Nanobody replacements at the surface of BolA

The target is the DNA-binding transcriptional regulator BolA from Alphaproteobacteria. Its binding site combines a helical surface, bearing basic and aromatic side chains, with a neighboring strand and loops.

Target sequence: MNRKKRIESLLLKNFINWKFTVIDNSAQHSGHNNFDGTQETHFCIIIKKPFSSKDNRISIHRKIYKLLKDDFQNGLHALEIKIAN

Starting nanobody: EVQLVESGGGLVQAGGSLRLFCAASGFNVDNYAVSWLRQAPGKRREWVALIASDSLTYYADSVKDRFTISRDNAKNTVSLQMNSLKPEDTAIYFCARLDLFRLSREVSDYHYWGQGTQVTVSS

The two are predicted to dock like this:
């Protein structure tokens, strides 16, 4: 299963009309730790908060962590969230 | 200034229990992912457990069902309850924090560390 596409699908369903970019950084960190598995272990999510949203930065962060709980338990090793204006 | 101070380490017999504490200052433990990591003699430092800002918890397979990570926001502390201890749990245990908006099991992603507390499990 493609983790990038799974994350994009979850964001699309749960952040309707938000703009986001999902970046797979796994290959850039593979030479250090995960020699067997370069399989989609490191991601960065860039998400833009629309003007109509009342969510603060921490609540957005917590929302995404809840959506990706199973991924972090099953092969996602590192996640960074950047919230753009 | 960010500081993490571990305590509660000691000598315990196999099968016993021990509770570690991490006192944090310079940040609210509620807002960051905080982990326990450990380094056994002659081994590389390894990740043990993480508590996320929303209180979701994650454990290394080697300690799952024996260790419990928890947080006390009022005291700004993170704790590790260690039960059913084995000699292979002998290590220096470190409390460490990630940057804001990050989750990671990768040791190299941690930039804020305490000095560690020794846990020794005798057979």

All structures and effects on binding described here are inferred by computation, and none has been measured. Residues are numbered sequentially along each chain, without an antibody numbering scheme, and the nanobody's binding loops are CDR1, CDR2 and CDR3. Each round modifies the best design so far, called the reference, and is compared with it.

What happens when CDR2 changes from leucine 50 to tyrosine? Predicted binding is reduced, and the starting design remains the reference. Leu50 only grazes target Phe72, and the variant cannot be placed reliably on BolA. There may be too little room for an aromatic ring here.

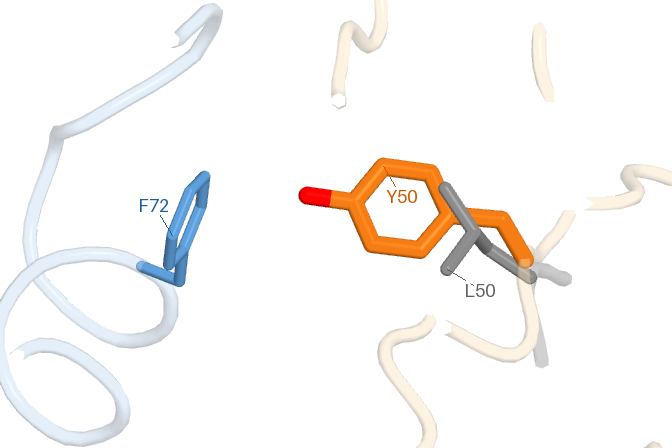
Leucine 50 to tyrosine is shown near target Phe72, with the old side chain gray, the new one orange and target residues blue. In every panel, a dashed line is a polar contact in that particular model; the text goes by what most predictions agree on, which may be fewer bonds.

Does serine 108 to glycine, in CDR3, make a difference? Predicted binding is essentially unchanged, and the replacement is not kept. Neither residue has a lasting contact with the target, which may explain the indifference, although binder Phe101 does lose its packing against target Ile58.

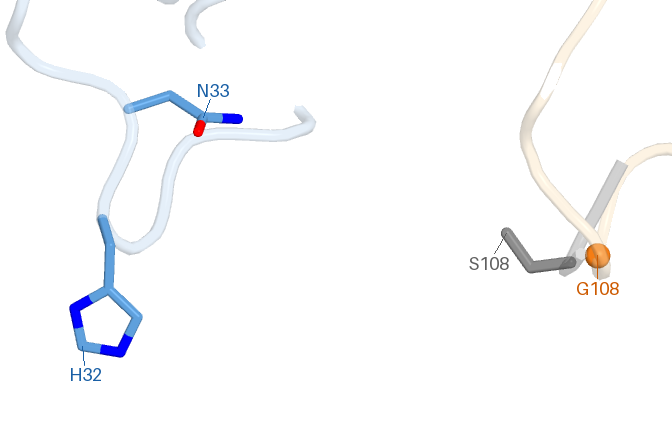
Serine 108 to glycine is shown with target His32 and Asn33.

How does aspartate 30 to glutamate fare alongside leucine 50 to aspartate? The calculation disfavors the pair. In the reference, Asp30 of CDR1 makes a salt bridge and a backbone hydrogen bond to target Arg62, while Leu50 brushes target Phe72. The variant has no dependable modelled arrangement. A charge near that nonpolar ring could be costly, but either replacement may be responsible.

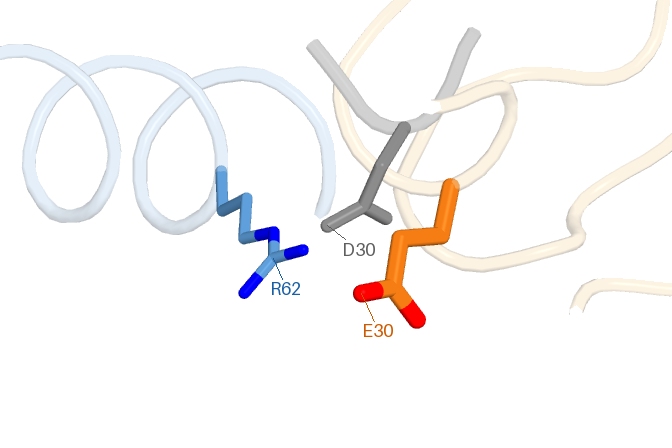
Aspartate 30 to glutamate appears beside target Arg62.

What if aspartate 30 to glutamate comes with glutamate 106 to tyrosine? Predicted binding is improved, and both enter the reference. In CDR3, Glu106 offers just a hydrogen bond to target His77, whereas Tyr106 makes that bond and also packs against target His42, His77 and Ala78. Binder Glu30 retains the backbone hydrogen bond to target Arg62 but gives up the salt bridge. The ring's broader contact is a plausible source of the gain, though the two changes are not separated.

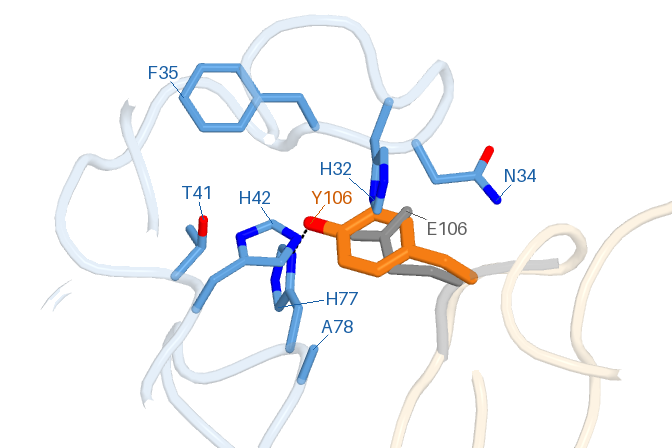
Glutamate 106 to tyrosine is drawn among target residues including His42, His77 and Ala78.

What comes of changing serine 53 to tryptophan in CDR2? The variant is inferior by the score. Ser53 hydrogen-bonds to target His61 and has a backbone hydrogen bond to target Arg62. Tryptophan yields no trustworthy placement, perhaps because its double ring cannot fit so close to the helix.

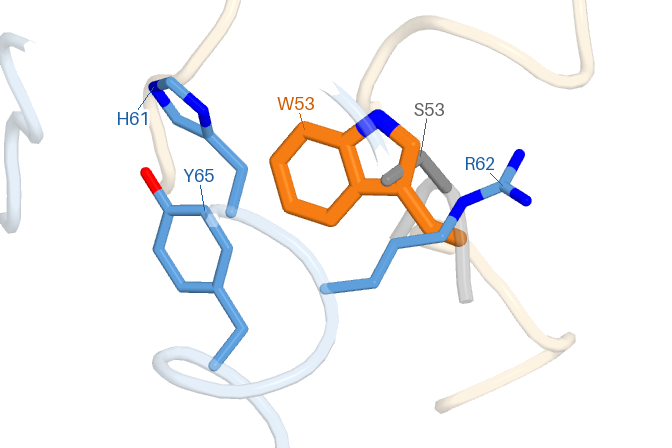
Serine 53 to tryptophan is shown with target His61, Arg62 and Tyr65.

And leucine 56 to serine, in the same loop? The calculation strongly favors it, making this the new reference. Ser56 rests against target Lys69 as leucine does, while binder Asp54 gains a hydrogen bond to the backbone of target Lys66. A smaller, polar side chain may let the loop settle more comfortably on this lysine-bearing surface.

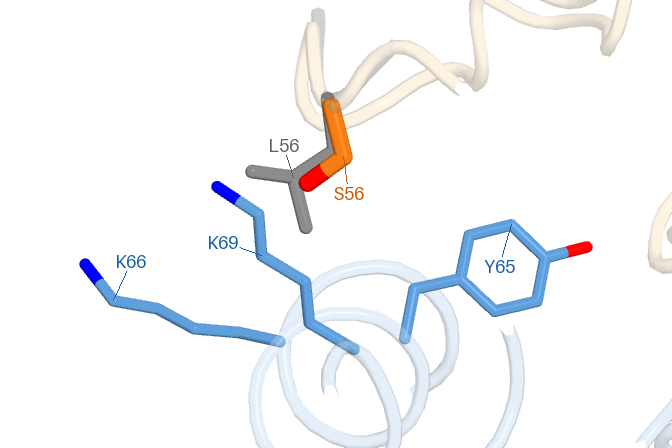
Leucine 56 to serine appears with target Tyr65, Lys66 and Lys69.

What is the effect of tyrosine 58 to methionine? Predicted binding is sharply reduced. Tyr58 of CDR2 lies against target Lys69, Phe72 and Gln73, and the methionine variant has no reliable position on BolA. A flexible chain is probably a poor substitute for a flat ring spanning these helical residues.

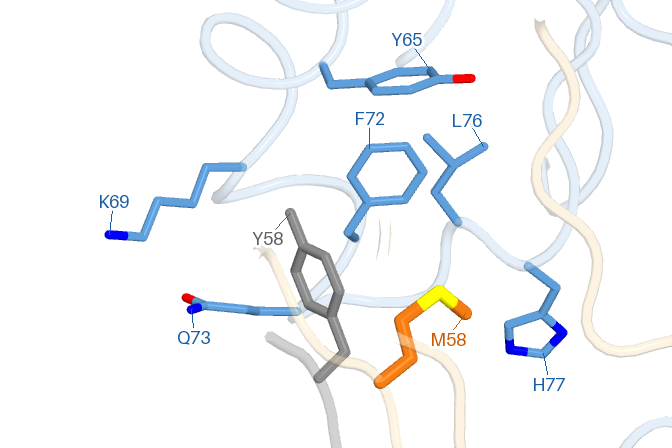
Tyrosine 58 to methionine is drawn with target residues including Lys69, Phe72 and Gln73.

How does the design respond to aspartate 54 to glutamate? It is far inferior by the score. Asp54 in CDR2 packs against target Arg62 and Tyr65 and bonds to the backbone of target Lys66. Glu54 holds no steady contact, and binder Ser53 loses its backbone hydrogen bond to target Arg62. Since the charge is the same, side-chain length appears to matter.

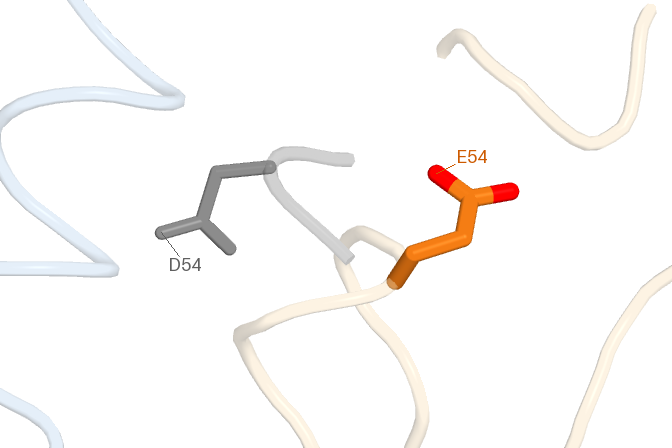
Aspartate 54 to glutamate is shown with the old binder laid onto the new pose and no target residue near enough to draw.

What about aspartate 54 to serine together with arginine 102 to valine? The combination is strongly disfavored by the calculation. Besides the Asp54 contacts, it alters CDR3, where Arg102 lies against target Glu80 and makes a backbone hydrogen bond to target Tyr65. Valine lacks arginine's reach and charge, but the modelled complex is too uncertain to apportion the loss.

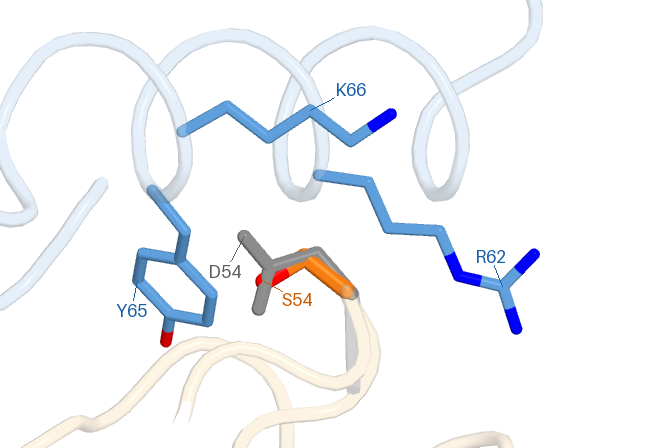
Aspartate 54 to serine appears with target Arg62, Tyr65 and Lys66.

How do phenylalanine 101 to asparagine and leucine 103 to tyrosine work out in CDR3? Predicted binding is greatly reduced. Phe101 packs against target Arg57, His61, Ile81 and Ile83, contacts that Asn101 exchanges for a hydrogen bond to target Glu80. Tyr103 keeps leucine's contact with target Phe72 but trades target Tyr65 and Leu79 for His77. Binder Leu100 gains a contact with target His61, while Ser53 and Asp54 of CDR2 lose some of theirs with the helix. The backbone bonds to target Ile81 and Leu79 survive, suggesting that side-chain fit at one or both positions is the problem.

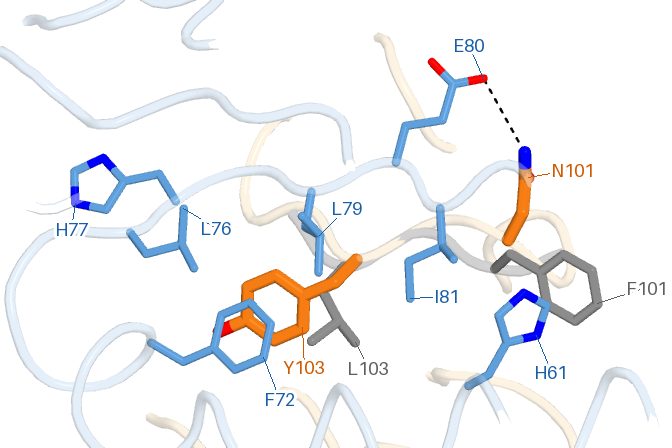
Phenylalanine 101 to asparagine and leucine 103 to tyrosine are drawn with target residues including His61, Phe72, Leu79 and Glu80.

Where does alanine 52 to leucine leave the design? It ends up far inferior by the score. Ala52 of CDR2 makes only glancing contact with target Tyr65, and no convincing complex emerges with leucine. Light contact need not mean spare room, and the branched chain may crowd the interface or its own loop.

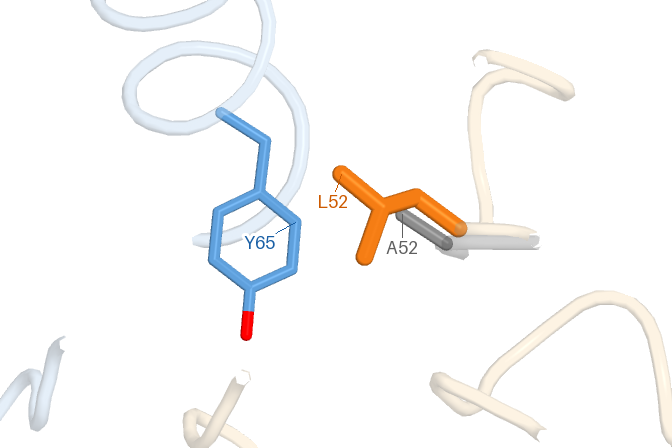
Alanine 52 to leucine is shown beside target Tyr65.

What follows from threonine 57 to asparagine plus phenylalanine 101 to tryptophan? The calculation heavily disfavors them. Either residue at CDR2 position 57 just skims target Gln73. Trp101 keeps the backbone bond to target Ile81 and the packing against Arg57 and His61, but trades packing against target Ile81 and Ile83 for Ile58. The larger ring may fit poorly, although its effect is not isolated.

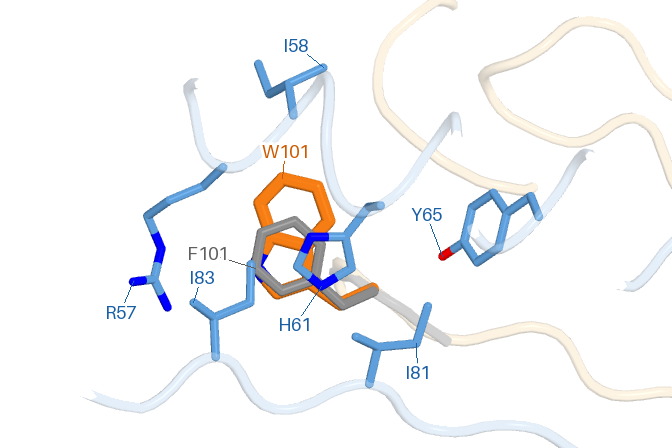
Phenylalanine 101 to tryptophan appears among target residues including Arg57, Ile58, His61 and Ile81.

Does serine 104 to threonine change the prediction? Predicted binding is greatly reduced. Both CDR3 residues sit against target Ala78, but with threonine the neighboring binder Leu103 stops packing against target Leu79. The added methyl group may nudge the loop, though so modest a contact change hardly explains the size of the drop.

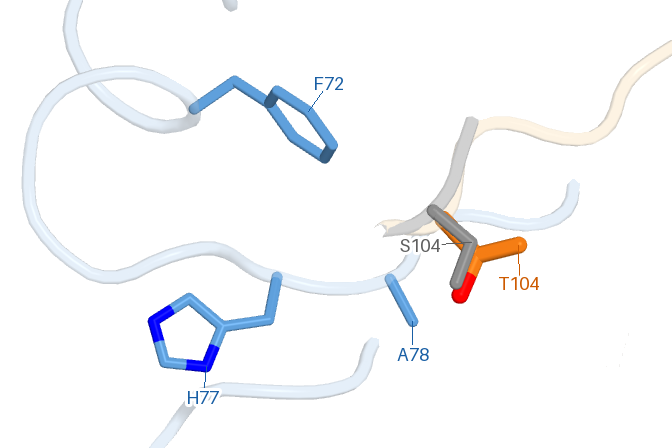
Serine 104 to threonine is shown with target Phe72, His77 and Ala78.

How does leucine 103 to threonine compare? It is strongly disfavored by the calculation. Binder Leu103 nestles among target Tyr65, Phe72 and Leu79 and pairs its backbone with that of Leu79. The variant's placement is uncertain, and threonine is probably too short and polar for this hydrophobic patch.

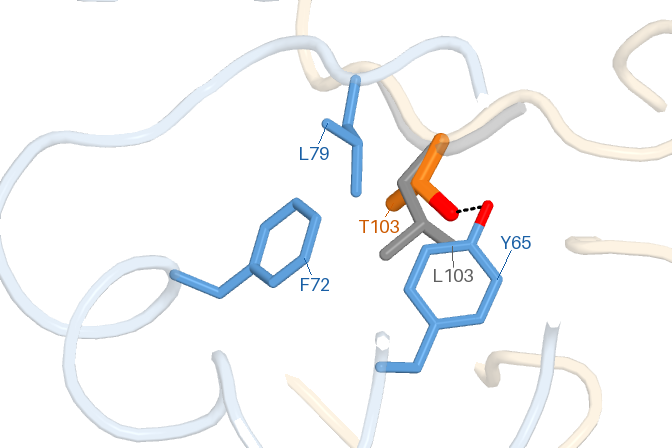
Leucine 103 to threonine is drawn with target Tyr65, Phe72 and Leu79.

What results from phenylalanine 101 to glycine? The variant is superior by the score and becomes the reference. Gly101 gives up all the ring's packing but preserves the backbone bond to target Ile81. Binder Leu100 now lies against target Ile58 and His61, while binder Ser53 loses its hydrogen bond to His61. Glycine's small size and flexibility may let its neighbor cover the helix while CDR3 stays paired with the strand.

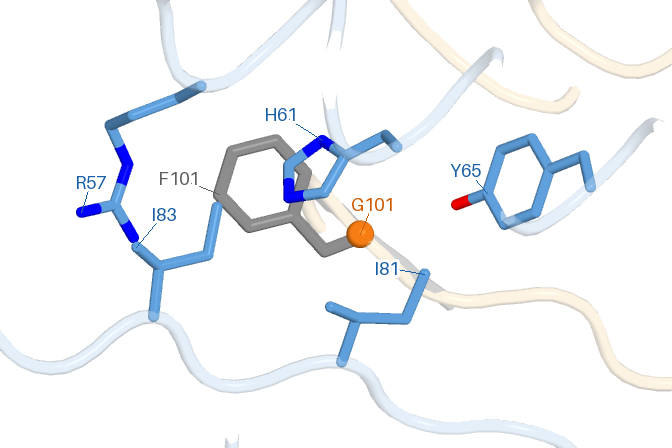
Phenylalanine 101 to glycine appears with target Arg57, His61, Tyr65, Ile81 and Ile83.

What does aspartate 54 to serine do on its own? It reduces predicted binding. Ser54 still packs against target Arg62, Tyr65 and Lys66, but the hydrogen bond to the Lys66 backbone disappears, as does the contact of binder Ser56 with target Lys69. Taken with the glutamate round, this suggests that aspartate has a particularly suitable reach and bonding geometry.

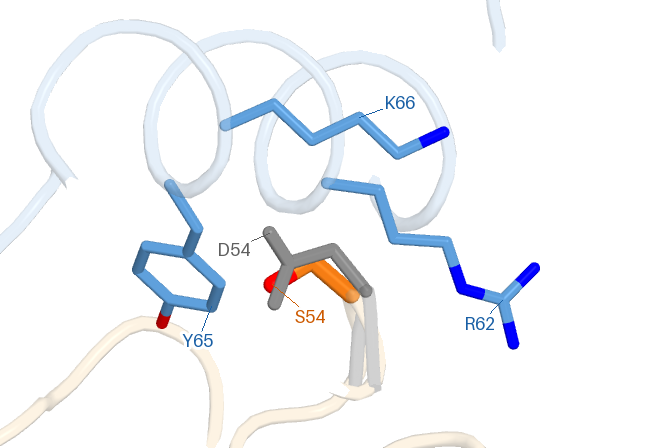
Aspartate 54 to serine is shown near target Arg62, Tyr65 and Lys66.

How do glutamate 30 to aspartate and asparagine 31 to aspartate fare in CDR1? Predicted binding stays about the same, so the reference stands. Asp30 regains its salt bridge to target Arg62, and Asp31 forms one where asparagine has a hydrogen bond, still touching target Ile58. Binder Tyr106 also picks up target His32. The cost of drawing charged groups out of water may offset the added attraction.

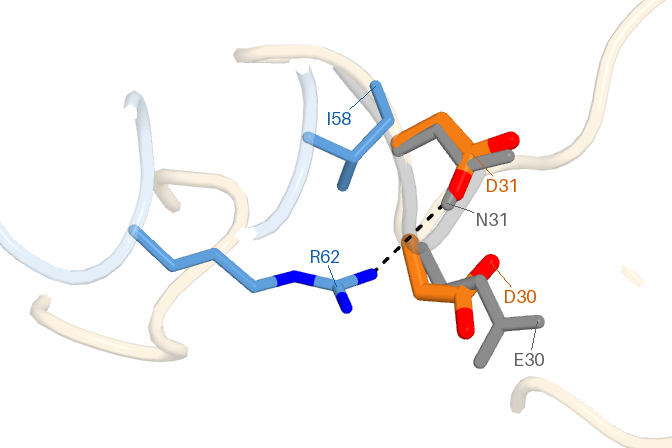
Glutamate 30 to aspartate and asparagine 31 to aspartate are drawn with target Ile58 and Arg62.

What happens with glycine 101 to aspartate and tyrosine 106 to leucine? This CDR3 pair is far inferior by the score. Asp101 keeps the backbone bond to target Ile81 but brings a like charge close to target Glu80. Leu106 touches target His42 and Ala78, yet lacks tyrosine's packing and hydrogen bond with His77. Binder Arg102 gains a salt bridge to Glu80, while binder Asp54 and Leu103 lose packing against target Tyr65 and Leu79, respectively. Repulsion and lost contacts could both contribute.

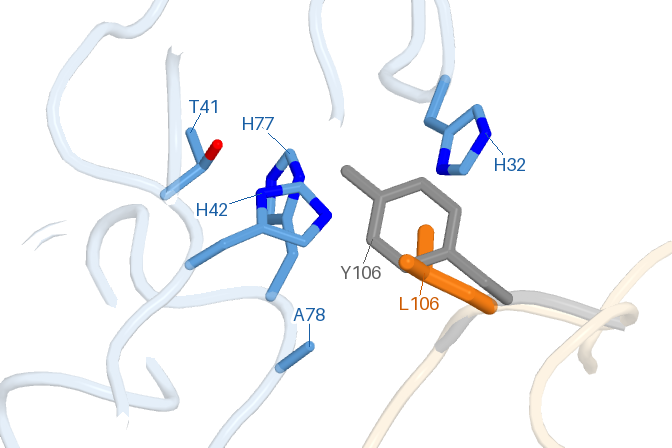
Tyrosine 106 to leucine appears among target residues including His42, His77 and Ala78.

And tyrosine 58 to arginine combined with serine 104 to phenylalanine? Predicted binding is steeply reduced. In the reference, Tyr58 covers target Lys69, Phe72 and Gln73, and Ser104 meets target Ala78. Arginine could be repelled by the lysine and phenylalanine could crowd the strand, but without a reliable model of the variant both ideas are tentative.

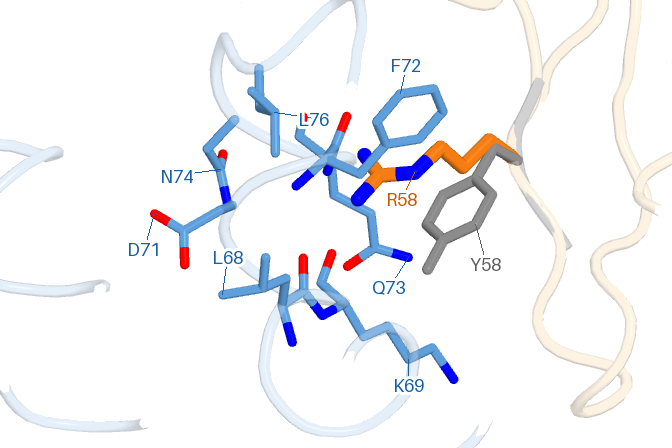
Tyrosine 58 to arginine is shown with the variant laid onto the earlier design's pose, near target residues including Lys69, Phe72 and Gln73.

The best design overall carries aspartate 30 to glutamate, leucine 56 to serine, phenylalanine 101 to glycine and glutamate 106 to tyrosine. It is far superior to the start by the score, and its interface is predicted with confidence.

Its sequence: EVQLVESGGGLVQAGGSLRLFCAASGFNVENYAVSWLRQAPGKRREWVALIASDSSTYYADSVKDRFTISRDNAKNTVSLQMNSLKPEDTAIYFCARLDLGRLSRYVSDYHYWGQGTQVTVSS

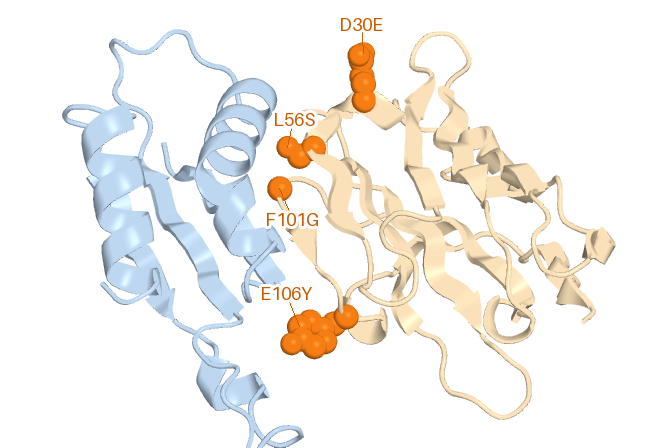
The whole final complex has the target in pale blue, the binder in pale orange and the side chains that differ from the start as orange spheres.

What, then, does BolA want from a binder? The predictions favor a CDR3 whose backbone bonds to target Ile81, Leu79 and His77 through positions 101, 103 and 105. They favor glycine at 101 with Leu100 against the helix, hydrophobic leucine at 103 and small serine at 104. Tyrosine at 106, offering both a ring and a hydroxyl, and the long Arg102 beside target Glu80 also belong to the favored design, though the evidence for them comes from paired replacements.

Along the helical surface, the predictions favor a CDR2 with small residues at 52, 53 and 56, aspartate at 54, aromatic tyrosine at 58 and leucine retained at 50. CDR1 meets target Arg62, where extra salt bridges bring no computed gain. The calculation disfavors added bulk at binder positions 50, 52, 53 and 104, either glutamate or serine at 54 and, less certainly, a negative charge at 101 next to target Glu80.